The surface we are looking at today is mostly helical, with a stretch of loop alongside. It offers a binder a nonpolar patch of leucine, valine, cysteine, proline, isoleucine and phenylalanine, together with lysines, aspartates and a few neutral polar groups. It belongs to a UPF0033 domain-containing protein from Betaproteobacteria.

Here is the target sequence: MSEKHSYVLEVDASGLVCPLPILKAKKALSTIESGQVLKVITTDKNAIKDFQAFSAQTKNELVAQEVLGASTVHYLKRR

And here is the starting antibody Fv: VH: EVQLVQSGAEVKKPGSSVKVSCKASGGTSRDHHYSWVRQAPGQGLEWMGVIYPFIGKTNYAQKFQGRVTITADESTSTAYMELSSLRSEDTAVYYCAREQYSGTRISSVYWGQGTLVTVSS VL: NFMLTQPHSVSESPGKTVTISCTRSSGSIGNAAVQWYQQRPGSAPTTVIYEDSKRLSGVPDRFSGSIDSSSNSASLTISGLKTEDEADYYCQSLDEIRQVWVFGGGTKLTVL

Here is the predicted structure of the unmutated complex.
């Protein structure tokens, strides 16, 4: 078992640049319940800071960010 | 369907600041961002900066870093651009643009009418 | 930083086709989306092409955008030229690292 964090939904935002990864994540968060976790995959290096800002502004908790080669995985807990 | 209306023309002295407003009306519920672009007389378009209100992110062209502040008030659907330490070469028409999304695609783009800012002693 | 270089002016007759180039000085033109803007005299700009080749709603299909990786450039092609197409045209692309946008210098299109 290779997953470090549980999640109920995965969104692939690879190849997208600001603001598109955030827009995908925002749409996906609206489809899950409070307390559930969304996994988002990005390749834009700026997404690391963008998801931090998004988490702070919306109070969706950024549980973890994991850099995996050219990708970063973001785990967001819906408020 | 969305209309952007900018504040009126201004005449400013060197060393002062100007704050231009850009109010969006009609059907403004979509995800969006605002950009500010200026055009000096007889010159091309020059990008100044952007605000993404839904993440509170701003990015500015290096030329304006330290002199420009872009903000948005989402309760009034209004974006603002403030430029400080004005000099004569800042004389230009200042435009706002609002790009709206449907999902992850741009569905519409609106431009304000422009605001002439004249900097003269 | 990079620059986007456009010809200063182009001209062509009504009904013909014109191509306006936009060459990126450093880094690949394919690194970020290219937009095209039209500005008629005395008017605010309008957006005609986004994401390299996609037309905004209401833009005639005689406007098309393309990318040429070998010349590191983008192009706006206008076929079936009309006198109303006489305008300044600007390309724009993103510095993907700094997340700032760069305009080309603009091209004046004259329809003779």

Every structure and every shift in binding was computed, and none was checked by measurement. I'll mark binder residues HC or LC, for heavy or light chain, numbered sequentially along each; other numbered residues are the target's.

In the starting model, the second HC loop covered Cys18, Pro19 and Ile22, the third lay over Leu20 and Leu23, and the third LC loop met Asn46. Each mutant was built on, and compared with, the best design so far, which I'll call the template.

## Mutant 1

We checked HC Pro53→His in silico, and it looked like a downgrade. The proline had a backbone hydrogen bond with Gln57, while the mutant could not be placed reliably on the target. Proline restricts the backbone, so it may have helped shape this loop.

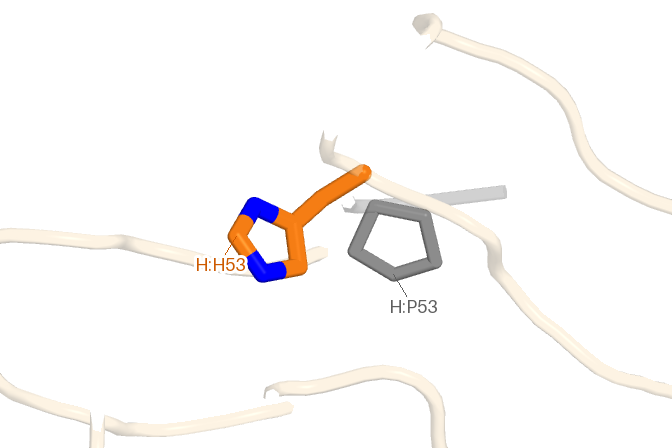
HC Pro53→His, with the old side chain gray and the new one orange; target residues, blue in other close-ups, are too distant to appear. In every panel, a dashed line is a polar contact in that particular model; the discussion ignores those that don't recur across predictions.

## Mutant 2

Computed against the template, HC Phe54→Tyr came out strongly negative for binding. The phenylalanine had rested against Pro19, Ile22 and Leu23, and the tyrosine version gave no trustworthy complex. Only a hydroxyl was added, but burying one among nonpolar side chains was probably costly.

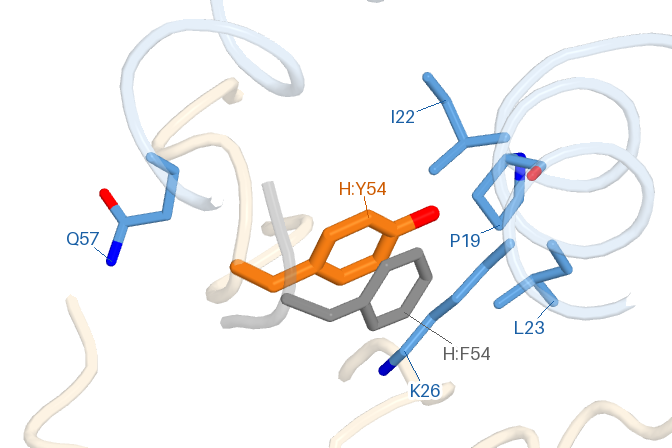
HC Phe54→Tyr beside target Pro19, Ile22 and Leu23.

## Mutant 3

With HC Phe54→Trp, the binder was predicted to hold the target far less avidly. Again, no dependable arrangement replaced the contacts with Pro19, Ile22 and Leu23. Both larger aromatics had now fared badly, which suggested limited room.

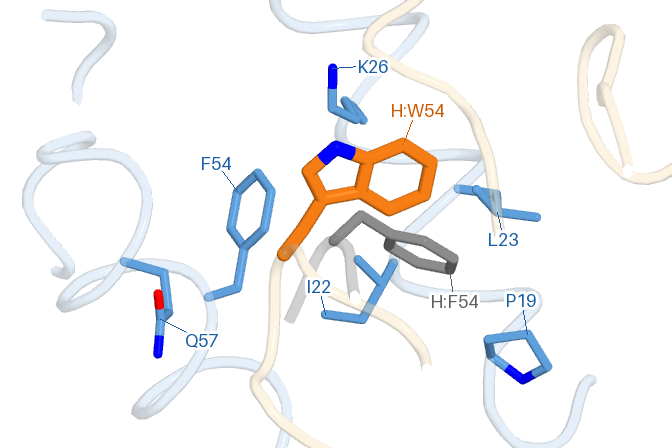
HC Phe54→Trp among target Pro19, Ile22, Leu23 and Phe54.

## Mutant 4

Now, when it came to LC Glu96→His with LC Gln99→Tyr, modelled binding got much worse. Both original residues had met Asn46, the glutamate through a backbone hydrogen bond and the glutamine by packing. The new contacts were uncertain, though two rings may have been awkward at this polar spot.

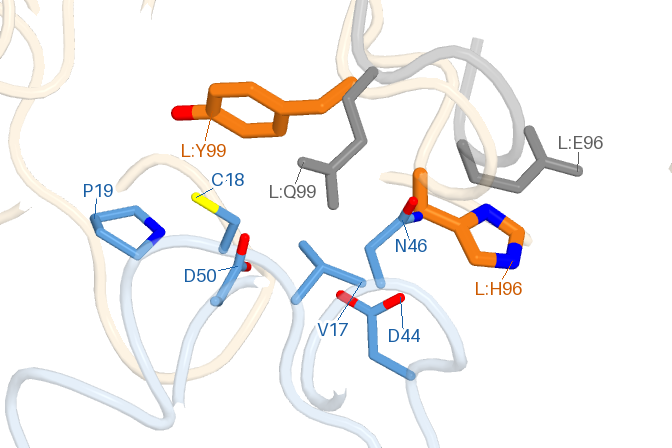
LC Glu96→His and LC Gln99→Tyr, laid onto the template's pose near target Val17, Asp44 and Asn46.

## Mutant 5

Once edited by HC Lys57→His and HC Gly103→Val, the binder was expected to bind far less strongly. The lysine had lain against Cys18 and formed a salt bridge with Asp50; the glycine had just grazed Leu23. No clear binding geometry emerged. A mostly neutral histidine would give up that charge pair, though valine could also have strained its loop.

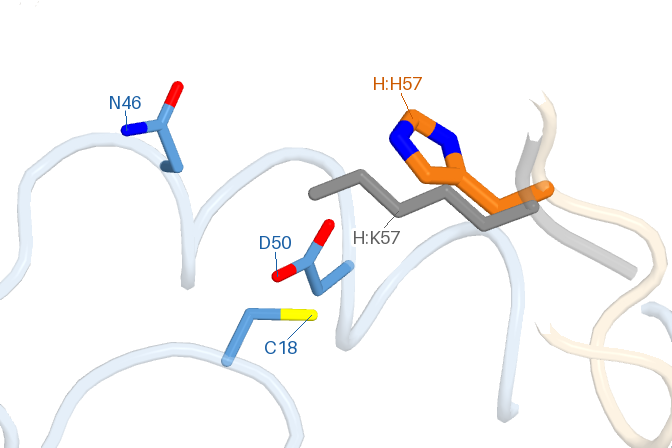
HC Lys57→His, overlaid on the template's pose with target Cys18, Asn46 and Asp50.

## Mutant 6

Checked in silico, HC Tyr52→Ser with LC Leu94→Ile looked like a major downgrade. The tyrosine had covered Cys18 and Pro19, whereas the leucine only brushed Val17. The mutant's placement was unreliable. Serine could hardly replace a ring's surface, but these edits were never separated.

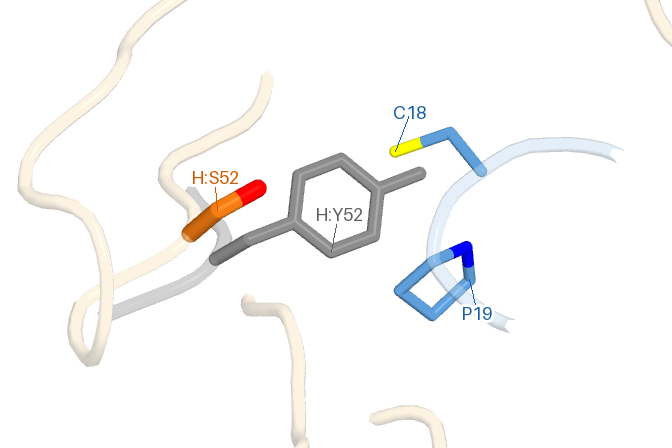
HC Tyr52→Ser, set on the template's pose by target Cys18 and Pro19.

## Mutant 7

We computed LC Leu94→Phe plus LC Glu96→Leu against the template, and the outcome was sharply negative for binding. The originals had supplied a light touch on Val17 and a backbone hydrogen bond with Asn46. Without a credible new complex, I can't say why the greasier pair fared so poorly.

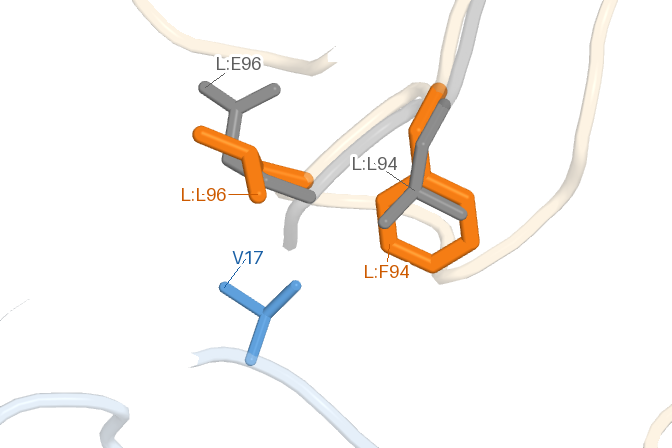
LC Leu94→Phe and LC Glu96→Leu, superimposed on the template's pose near target Val17.

## Mutant 8

With HC Gly56→Lys, the prediction was for much less avid binding. The glycine had made a backbone hydrogen bond with Gln57, and the lysine version found no convincing fit. Perhaps the loop needed glycine's small size or its backbone freedom. The starting design was still the template.

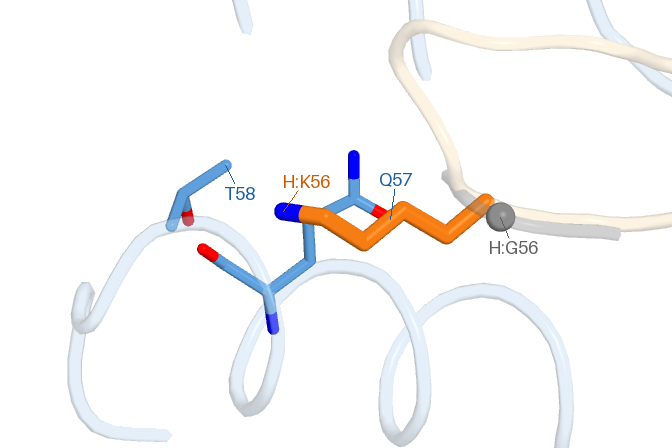
HC Gly56→Lys, laid onto the template's pose beside target Gln57 and Thr58.

## Mutant 9

When it came to HC Phe54→Ile with HC Gly103→Asp, predicted binding got better. The isoleucine kept Ile22, exchanged Pro19 and Leu23 for the target's Phe54, and made a backbone hydrogen bond with Gln57. The aspartate replaced a glancing contact on Leu23 with a backbone hydrogen bond to Lys27. Meanwhile, HC Gly56 lost its bond to Gln57, HC Lys57 its packing on Asp50, and HC Thr104 its contact with Lys24.

A compact hydrophobe may have suited the patch, and an acid the nearby lysines, but neither can take sole credit. Both edits entered the template.

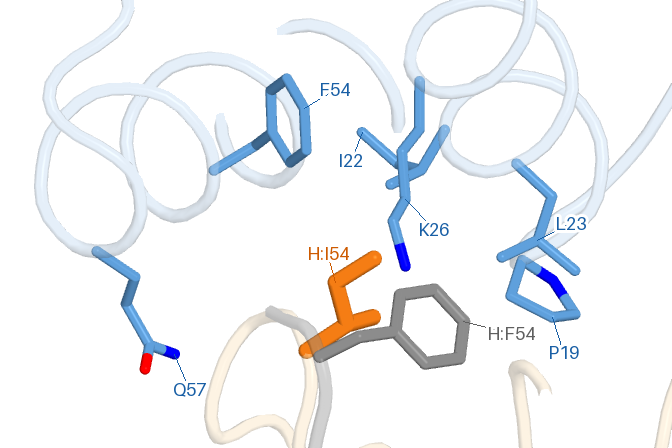
HC Phe54→Ile with target Ile22, Phe54 and Gln57.

## Mutant 10

Given HC Tyr101→Arg and LC Glu96→Arg, the binder was expected to bind much more weakly than the new template. The tyrosine had spanned Pro19, Leu20 and Leu23, while the glutamate by now only skimmed Val17. Neither arginine could be placed with confidence. Added positive charge plausibly suited neither the nonpolar patch nor its neighboring lysines.

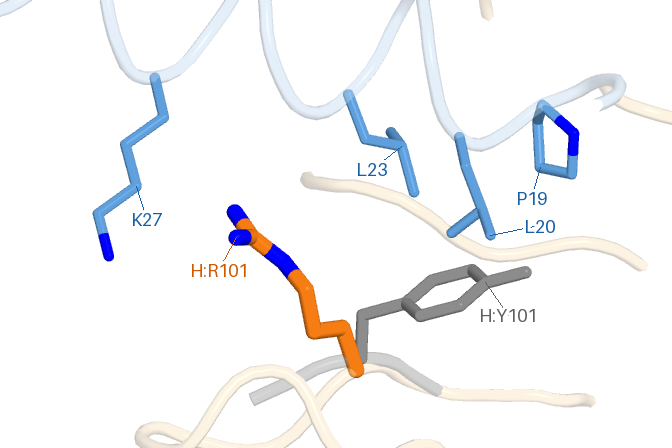
HC Tyr101→Arg, overlaid on the template's pose by target Pro19, Leu20, Leu23 and Lys27.

## Mutant 11

We checked HC Asp103→Ser in silico, and it looked like a steep downgrade. The aspartate had a backbone hydrogen bond with Lys27; with serine, the complex was poorly defined. This lone edit showed that the side chain mattered here, possibly through attraction to the target's lysines.

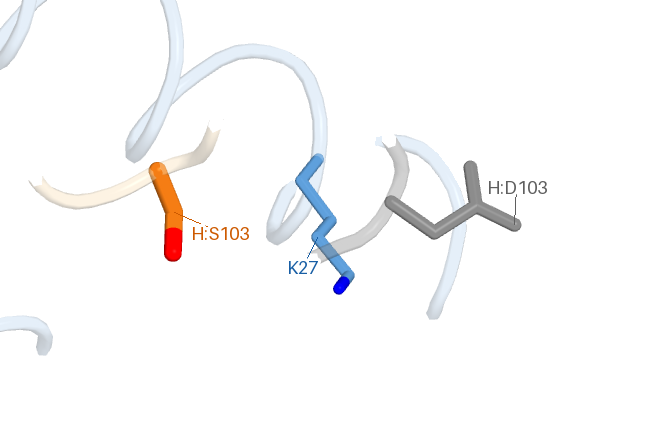
HC Asp103→Ser, set on the template's pose next to target Lys27.

## Mutant 12

Computed against the template, HC Asp31→Ile with HC Tyr101→Ile was heavily negative for binding. The aspartate had touched Leu23 and paired with Lys26, and the tyrosine had covered Pro19, Leu20 and Leu23. No reliable structure resulted. Isoleucine offers neither a charge nor a broad ring, and either loss could have mattered.

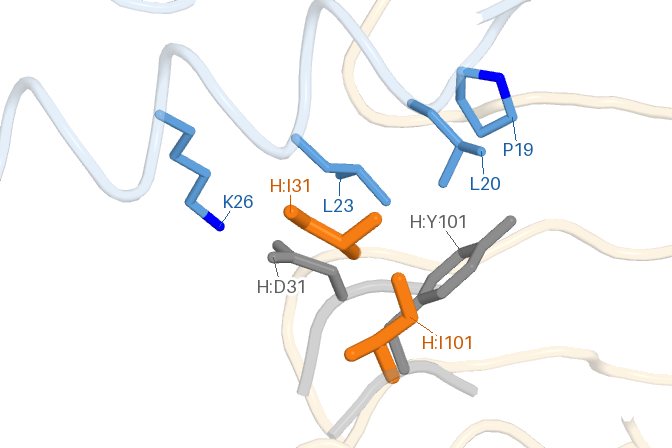
HC Asp31→Ile and HC Tyr101→Ile, laid onto the template's pose with target Pro19, Leu20, Leu23 and Lys26.

## Mutant 13

With HC His33→Gly and LC Asn31→Ser, the binder was predicted to bind far more avidly. The histidine had scarcely reached Pro19, the asparagine had no lasting target contact, and neither replacement had one. Elsewhere, LC Gln99 left Cys18 and gained a hydrogen bond to Asn46, while HC Pro53 and HC Ile54 lost their backbone bonds to Gln57.

Those contacts don't explain so large a gain, though the loops may have settled differently. Both edits were carried forward.

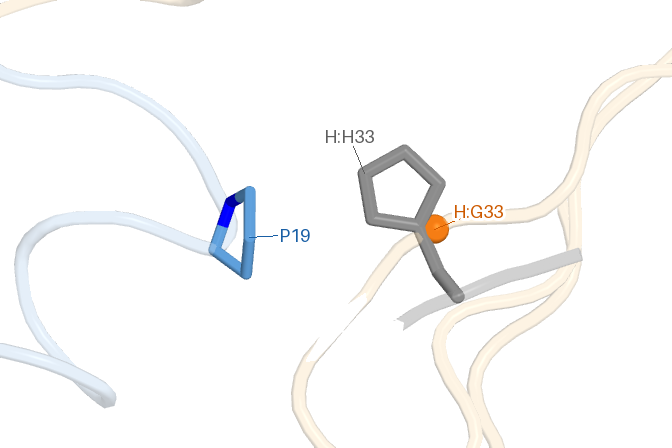
HC His33→Gly near target Pro19.

## Mutant 14

Now, as for HC Ile54→Glu with LC Gln99→Asp, computed binding got much worse. The glutamate abandoned Ile22 and the target's Phe54 for a salt bridge with Lys26 and a backbone bond to Gln57. The aspartate kept the hydrogen bond to Asn46 and packed there and on Cys18, but sat close to Asp44 and Asp50. HC Asp103 gained a salt bridge with Lys27, while HC Ile55 slipped off Asp50 and Ala53.

Lost nonpolar packing, repulsion between acids, or both apparently outweighed the new salt bridges.

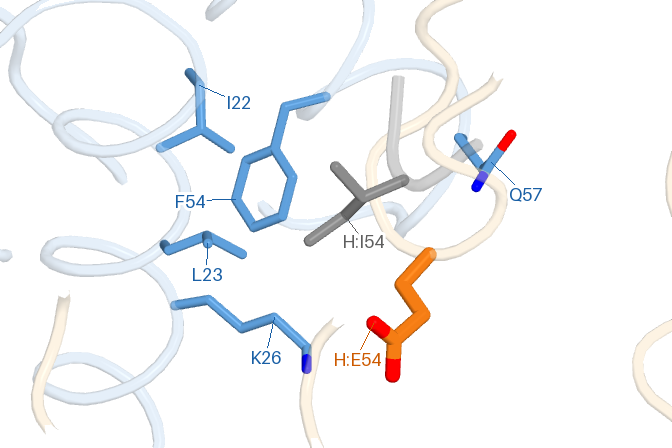
HC Ile54→Glu among target Ile22, Lys26, Phe54 and Gln57.

## Mutant 15

Once edited by HC Ser108→Leu, the binder was expected to bind more strongly. Neither side chain stayed in contact with the target, but HC Asp103, in the same loop, gained a backbone hydrogen bond with Lys24. I would infer an indirect effect on the loop's shape. The leucine joined the template.

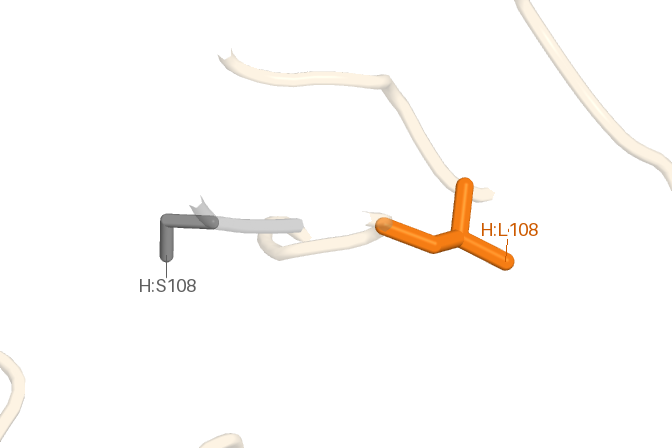
HC Ser108→Leu, with the old binder laid onto the new pose and no target residue near enough to draw.

## Mutant 16

Checked in silico, HC Arg30→Gly with LC Glu96→Asp looked like a wash. Glycine gave up the arginine's faint contacts with Gln57 and Thr58, and the shorter acid still leaned on Val17. The bond from HC Asp103 to Lys24 also disappeared, which suggested it was not decisive alone. The template stayed as it was.

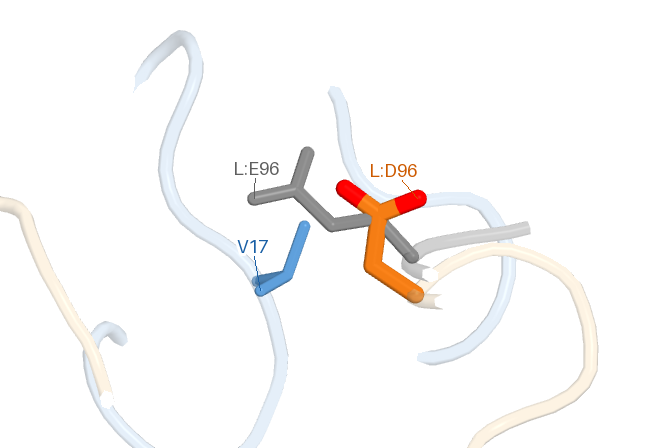
LC Glu96→Asp against target Val17.

## Mutant 17

We computed HC Arg30→Ser plus HC Tyr101→Arg against the template, and the result was deeply negative for binding. Serine swapped marginal contacts with Gln57 and Thr58 for a hydrogen bond to Lys26. The new arginine kept Leu23 but lost Pro19 and Leu20, and among other shifts HC Tyr52 came off Cys18. Every mutant that replaced HC Tyr101 fared badly, which pointed to its ring, although it was never edited alone.

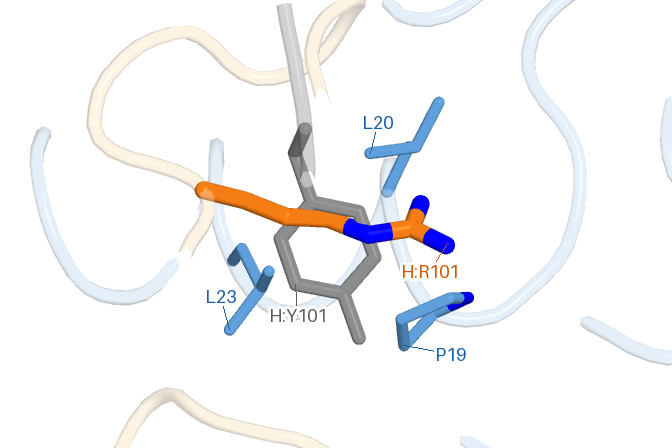
HC Tyr101→Arg beside target Pro19, Leu20 and Leu23.

## Mutant 18

With HC Asp31→Tyr and HC Lys57→Leu, the modelled binder held on far less avidly. The tyrosine still touched Lys26, but without the salt bridge or the contact with Leu23. The leucine lay against Lys49 and Ala53 instead of pairing with Asp50. Neutral packing seemed a poor substitute for those charge pairs, and neither edit was kept.

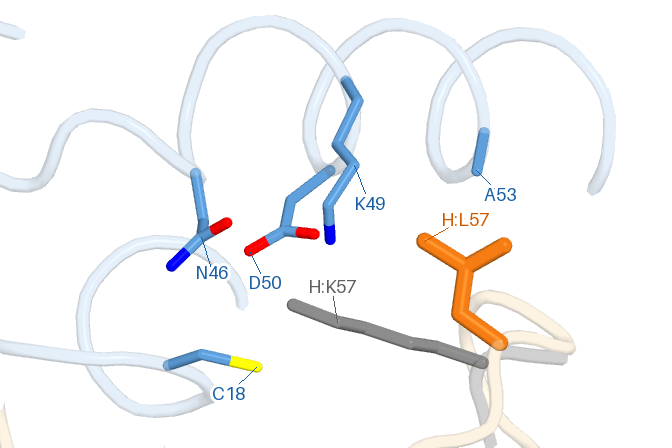
HC Lys57→Leu with target Lys49, Asp50 and Ala53.

## The overall picture

The best design was mutant 15, predicted to bind far better than the start. It carried HC His33→Gly, HC Phe54→Ile, HC Gly103→Asp, HC Ser108→Leu and LC Asn31→Ser, and its interface was modelled with confidence.

Here is its sequence: VH: EVQLVQSGAEVKKPGSSVKVSCKASGGTSRDHGYSWVRQAPGQGLEWMGVIYPIIGKTNYAQKFQGRVTITADESTSTAYMELSSLRSEDTAVYYCAREQYSDTRISLVYWGQGTLVTVSS VL: NFMLTQPHSVSESPGKTVTISCTRSSGSIGSAAVQWYQQRPGSAPTTVIYEDSKRLSGVPDRFSGSIDSSSNSASLTISGLKTEDEADYYCQSLDEIRQVWVFGGGTKLTVL

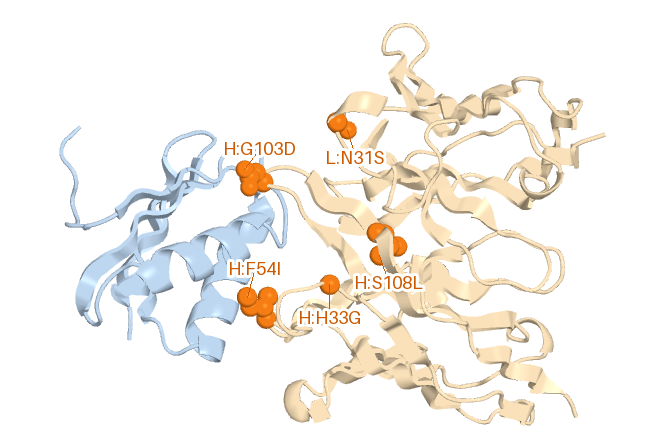
The whole final complex, with the target pale blue, the binder pale orange and side chains that differ from the start as orange spheres.

So what did this target want? The predictions favored a nonpolar center with well-matched shapes: the ring of HC Tyr52 on Cys18 and Pro19, the ring of HC Tyr101 across Pro19, Leu20 and Leu23, and compact HC Ile54 and HC Ile55 against Ile22 and the target's Phe54. HC Thr104, HC Ile106 and LC Glu96 extended that cover over Leu16, Val17 and Leu20.

Around the center, they favored complementary polar groups: HC Asp31 for Lys26, HC Lys57 for Asp50, HC Asp103 near Lys24 and Lys27, and neutral LC Gln99 for Asn46. In supporting roles, they favored HC Pro53, HC Gly56 and HC Leu108, along with the pairing of HC Gly33 and LC Ser31.

They argued against larger aromatics at HC position 54. Less certainly, because those edits came in pairs, they also argued against putting charge on the nonpolar patch, setting an acid beside Asp44 and Asp50, and trading away the tyrosine rings or the salt bridges.